Our target is the bifunctional protein FolD from Orientia tsutsugamushi.

Here is the target sequence: MTVIMDGKKLAELRLIETKNDLLALKDKYQITVKLVIILVGNNDASLIYVNNKVAKAKAIGMDSEIIRLFEFIEEKKLFSVIDDLNCDSTVHGIIVQLPLPPHIDALKLFARIDSRKDVDGLNPINIGYLNIGANQGLIPCTALGCIDLLQYYVTGLKGKHVVVIGKSNIVGKPLSALLLRNSCTVTICHSATVDLALHTRTADIVISAVGKANFLTDKHFSGNLAFIDVGISHIYDLQTHKRKLVGDGDFLKIKDLVKFITPVPGGVGPMTVAYLLKNTLTAAKLIYASIIDNDNEKRLC

And here is the minibinder we start from: MSLIEEGYESIKKVLSPKAREILRKLMELYREGKKEAIEAQRQEIDENLSPKDRKIVKSFEKALLEELQ

Structure prediction before any mutation:
Amino acid sequence: MTVIMDGKKLAELRLIETKNDLLALKDKYQITVKLVIILVGNNDASLIYVNNKVAKAKAIGMDSEIIRLFEFIEEKKLFSVIDDLNCDSTVHGIIVQLPLPPHIDALKLFARIDSRKDVDGLNPINIGYLNIGANQGLIPCTALGCIDLLQYYVTGLKGKHVVVIGKSNIVGKPLSALLLRNSCTVTICHSATVDLALHTRTADIVISAVGKANFLTDKHFSGNLAFIDVGISHIYDLQTHKRKLVGDGDFLKIKDLVKFITPVPGGVGPMTVAYLLKNTLTAAKLIYASIIDNDNEKRLC
Amino acid sequence: MSLIEEGYESIKKVLSPKAREILRKLMELYREGKKEAIEAQRQEIDENLSPKDRKIVKSFEKALLEELQ
């Protein structure tokens, strides 16, 4: 009865579409699309995420490069690296793997990345475009992934009541803006929300991006249309004596109380990577289209 | 100059005067190889710095201790 929203499978479909579009760009315009990932320091989880992104890029014919920087790099030197990438016509997407060391001002860093190459959608210019509904901005990948899962499995978002749990700049806020753009009624919940279950039980769709293992249980659901679990946490499994990935929701307790549910792993995570690469393709197309439309237009570098 | 010395010069620029004093002392102990004395500074770091400065200085202290292993 409950349908699993298979994000791994949908991400593979989207990666194939992106691969075909990459081949078309290369055949028609001799463009090879390139993503650069800046990794500051030696966070173990960050390296795993970066290597996965590189592997997926390579698999679809996108060039990629990892720039690894010393944990205590001077902020000025980091900005110089970004400035060089902004001016490099072979680079179409730039991301900085989070978390950043505490001495680096994240807002200044995101603002420094050229908004046209900001494929994570974290530059204030792109955040602004998303919030006003402009079509020229790049949108954060996880928000795009959540919307795609909903549109693929749950026909029609218009008029649906969606509860978003989490108000971060990287997931909750951009997702809420994108849901509004899709004509949803959006309730944003967070740690100060009184009676969270009242909000979640009355919603058509619940999307959770808190990052707290098994935070949501059967108490929070009552025959909802869908649950999208954005959270990723590690817990110790007493039965297997191994660490495993879990989401914000207690999957086994929730699955029979909703019609559509994402798993963790294999739900939102794969979609986030697919949309990172699609955003990089989009960035390359937009940059190239600007050049074609204005032969004499000069970029500021 | 070593990466640790470069890091020291970089992060001191963003710290309050009190945090810079603590950082300078950590560097003196590091250059003398005094691992246990570096660890002994944790209470002062925890008690005397703003949340932002504390986080930066603790991160650097960890790097100093790892380099001395």

Every structure and every effect on binding that follows is a model's prediction, presumably a reasonable guess, but not a measurement.

Let's begin with Y8A/I11V, a pair of mutations in the binder's first helix. Predicted binding is reduced relative to the starting design. The original I11 rests against the target's F72 and H103, while Y8 has no consistent contact with the target. With both side chains shortened, the model cannot place the binder reliably. We may have lost packing at the interface, support within the binder, or both, and this design cannot separate those possibilities. We keep the starting sequence.

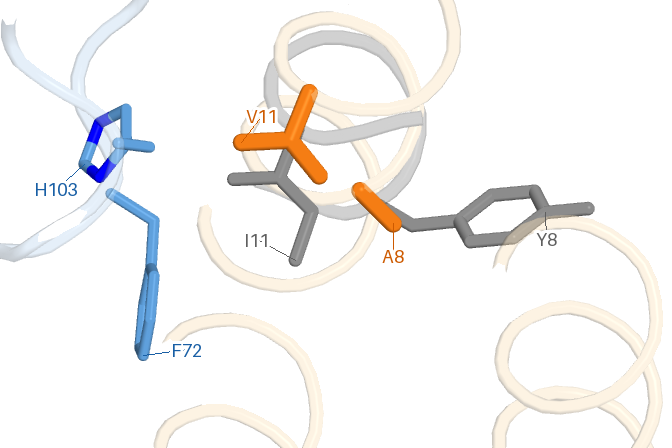
Y8A/I11V is overlaid on the earlier design's pose, with old side chains in gray, new ones in orange, and the target's F72 and H103 in blue. Dashes in these pictures mark polar contacts in a single prediction; some don't hold up in repeat predictions, and the text doesn't count them.

Now take L3K, near the beginning of the same helix. Predicted binding is essentially unchanged. Leucine lies against the target's F70, and so does lysine, presumably because the carbon chain beneath its charged tip can supply a similar surface. With nothing gained, L3 stays.

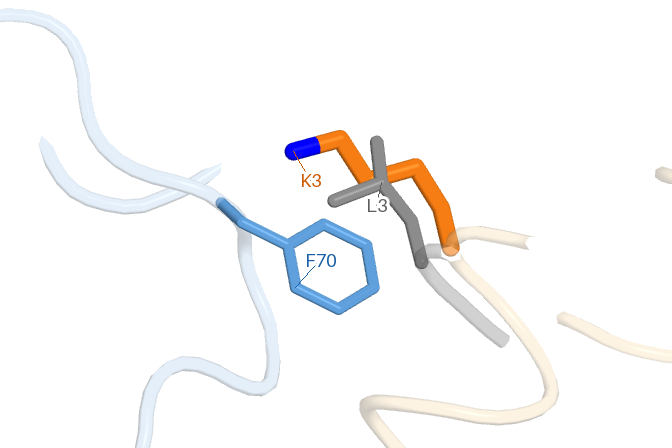
Here is L3K beside the target's F70.

Over in the binder's fourth helix, we try A63V, which is predicted to weaken binding. Alanine sits against the target's F72, whereas the valine design has no dependable bound arrangement. Valine is bulkier and less comfortable in a helix, so either crowding or a less stable helix could be responsible. We hold on to alanine.

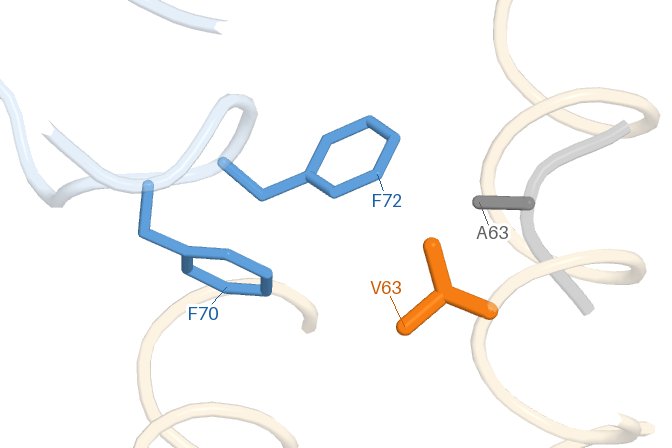
A63V appears with the target's F70 and F72.

What about I11Q, back in the first helix? This mutation is expected to reduce affinity. Isoleucine offers a hydrophobic surface to the rings of the target's F72 and H103, and with glutamine the model is unsure where the binder belongs. A plausible reading is that a polar amide is costly to bury against those rings. The starting sequence remains the best design so far.

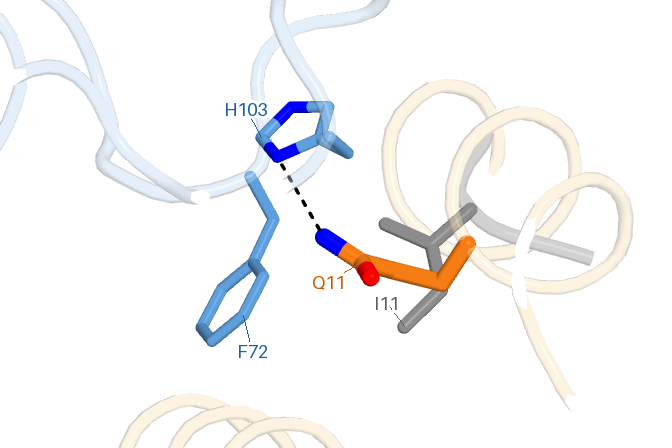
This view shows I11Q with the target's F72 and H103.

One position earlier comes S10N, and predicted binding is improved. Serine rests against the target's E74. Asparagine keeps that contact and adds a hydrogen bond to the backbone of the target's F72. This part of FolD is a loop, where backbone groups are often free to take a partner, and the longer side chain seems to reach one that serine does not. We carry S10N forward.

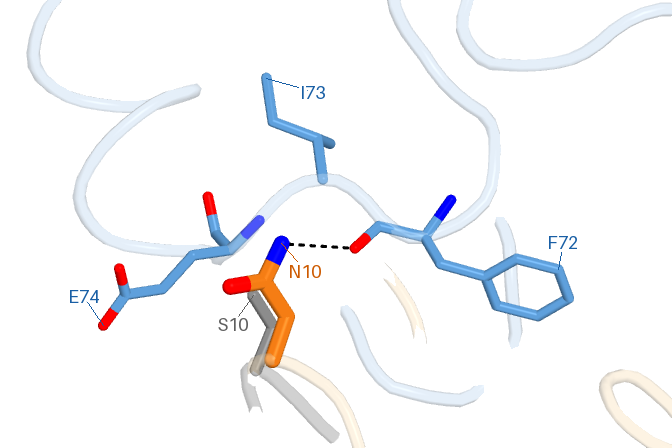
S10N is shown alongside the target's F72, I73 and E74.

On that background we make E6L, also in the first helix. It is predicted to destabilize the complex severely. The binder's E6 forms a salt bridge with the target's K77 in the starting design, but in the best design so far it only grazes the target's F70. With leucine, no reliable placement emerges. So faint a contact doesn't explain so large a loss, although the negative charge may matter near the target's K77. We retain glutamate.

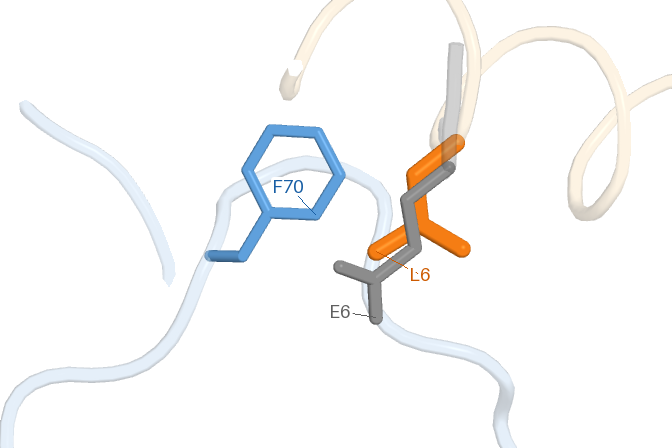
We see E6L next to the target's F70.

Next door is G7M, and this design scores far below the best design so far. The binder's G7 just brushes the target's F70 and F72, and with methionine the model cannot settle on a complex. Glycine has only a hydrogen where other residues have a side chain, which may let the helix lie close to those rings. What looks like a gap may have no room for methionine, so G7 stays.

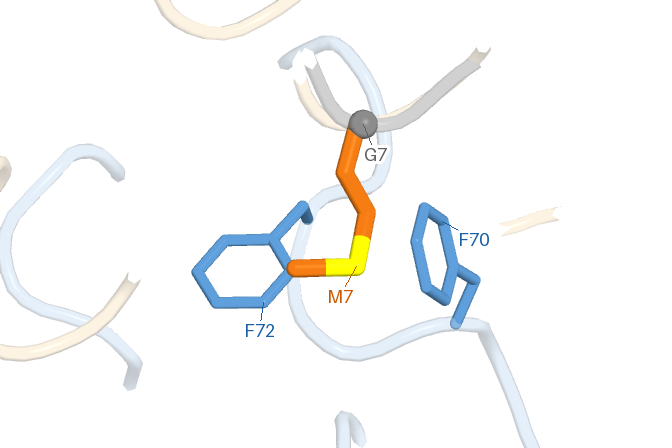
G7M is superimposed on the earlier design's pose, with the target's F70 and F72.

We return to binder position 11 with I11Y. Predicted binding is sharply reduced. Isoleucine fits against the target's F72 and H103, but the tyrosine design gives us no trustworthy structure to inspect. An aromatic ring can be a good partner for other rings if there is space, and here it is probably too large. We leave this mutation behind.

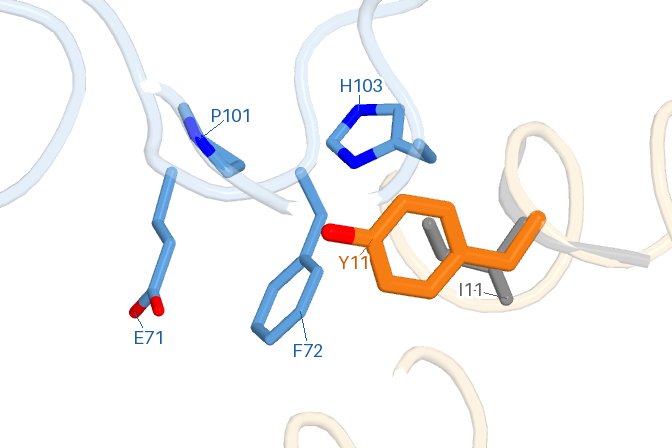
I11Y is laid over the earlier design's pose, among the target's E71, F72, P101 and H103.

Now consider S59Y, in the fourth helix. It is expected to enhance affinity greatly. Serine hydrogen-bonds to the target's E71 and touches its P102. Tyrosine preserves the hydrogen bond while lying against the target's E71, F72, P101 and P102, bridging two loops. Elsewhere, the binder's E6 now settles against the target's F70.

Why might tyrosine suit this spot? Like serine it carries a hydroxyl, but it also brings a broad ring, and aromatic rings pair well with both proline and phenylalanine. S59Y joins S10N in the best design so far.

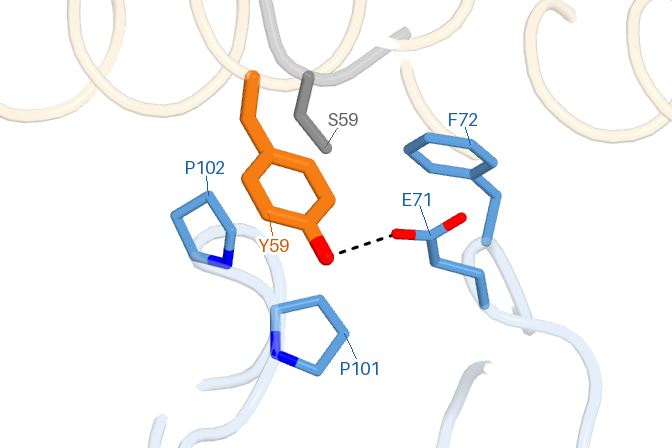
Here S59Y is drawn with the target's E71, F72, P101 and P102.

Staying on that helix, we try K55I/Y59I, which is predicted to weaken binding substantially. At binder position 55, isoleucine touches the target's P102 as lysine does. At position 59, isoleucine still meets the target's F72 and P102, but loses P101 and all contact with E71, including the hydrogen bond. The binder's E6 also loses its packing against the target's F70. Removing the tyrosine looks like the likelier cause, though we cannot clear K55I when the two arrive together. Neither is kept.

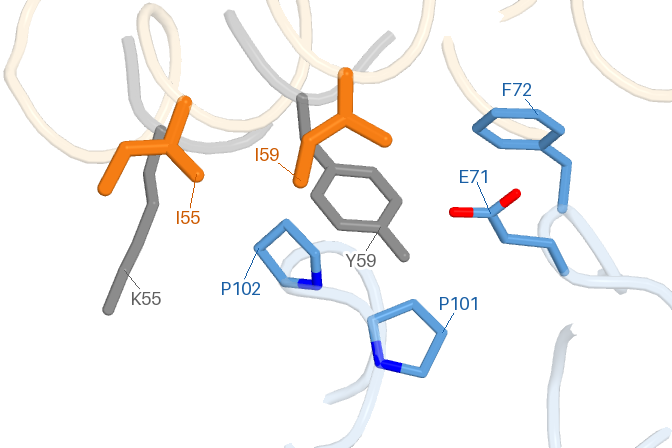
K55I/Y59I is pictured with the target's E71, F72, P101 and P102.

Back in the first helix, the E6W design scores below the best design so far. Glutamate and tryptophan both lie against the target's F70, so the contacts offer little explanation. Since leucine also lowers predicted binding here, we might infer that this position benefits more from glutamate's charge or polarity than from extra hydrophobic surface. E6 remains.

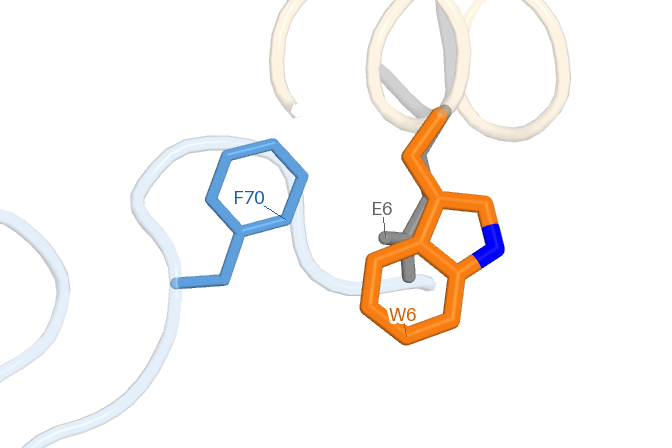
This close-up shows E6W and the target's F70.

In the same helix, we combine I4M/I11V, and the pair is predicted to stabilize the complex. The binder's I4 has no lasting contact with the target, while methionine lightly brushes its F72. Valine maintains isoleucine's contacts with the target's F72 and H103. Nearby, the binder's N10 gains contact with the target's I73, and the binder's V14 with the target's H103, perhaps because the helix seats a little differently.

Remember that I11V also appears in Y8A/I11V, where predicted binding falls. Both its partner and the background differ, and we never see it alone, so the credit here belongs to the pair. We carry both mutations forward.

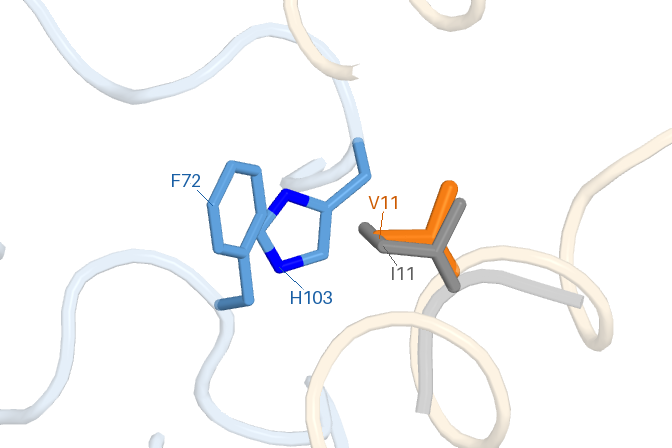
I11V is seen with the target's F72 and H103.

Let's turn to S50D, in a loop of the binder. Expected affinity stays about the same. Neither serine nor aspartate makes a consistent contact with the target, so the added charge apparently has little to act on. We keep serine.

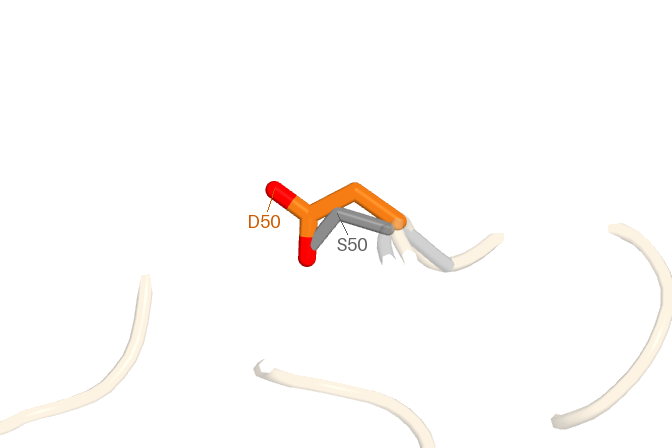
S50D is shown with no target residue near enough to draw.

In the binder's third helix, we make K35R, and predicted binding is effectively unchanged. One positive side chain replaces another, and neither engages the target in any steady way, which probably explains the indifference. Lysine stays.

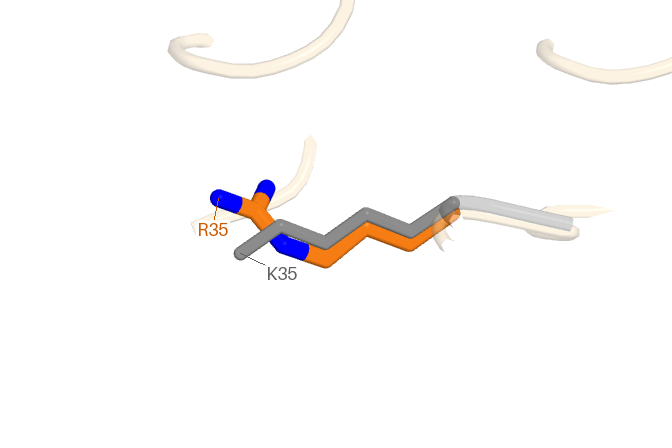
K35R appears without target residues, as none lies close enough.

That leaves I4M/S10N/I11V/S59Y as the best design overall. It scores far above the starting design, and the model is confident about its interface.

Here is its sequence: MSLMEEGYENVKKVLSPKAREILRKLMELYREGKKEAIEAQRQEIDENLSPKDRKIVKYFEKALLEELQ

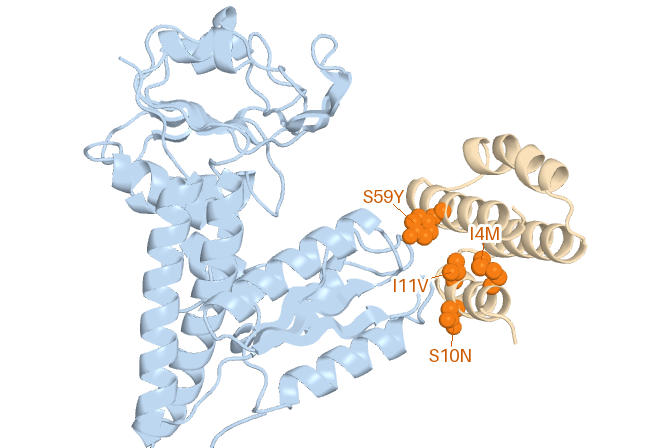
The whole final complex has the target in pale blue, the binder in pale orange, and side chains that differ from the start as orange spheres.

So what does FolD want from a binder? The predictions favor two helices covering the target loops at F70 to E74 and P101 to H103, with the target's F72 at the center. On the binder's fourth helix, they favor tyrosine at 59, whose ring spans both loops while it hydrogen-bonds to the target's E71. Around it, the binder's F60 and small A63 meet the target's F72, and the binder's K55 and I56 cover the target's P102.

On the first helix, they favor asparagine at 10 to reach the target's backbone, and a modest hydrophobic side chain at 11, with valine doing best when accompanied by methionine at 4. The binder's K13 supplies a salt bridge to the target's E74, its V14 meets the target's H103, and its L3 and E6 rest against the target's F70.

As for what to avoid, the predictions argue against added bulk at binder positions 7 and 63, a polar or large aromatic residue at 11, and a hydrophobic replacement for E6. They favor extra size where it appears to have room, and where it preserves or adds a hydrogen bond.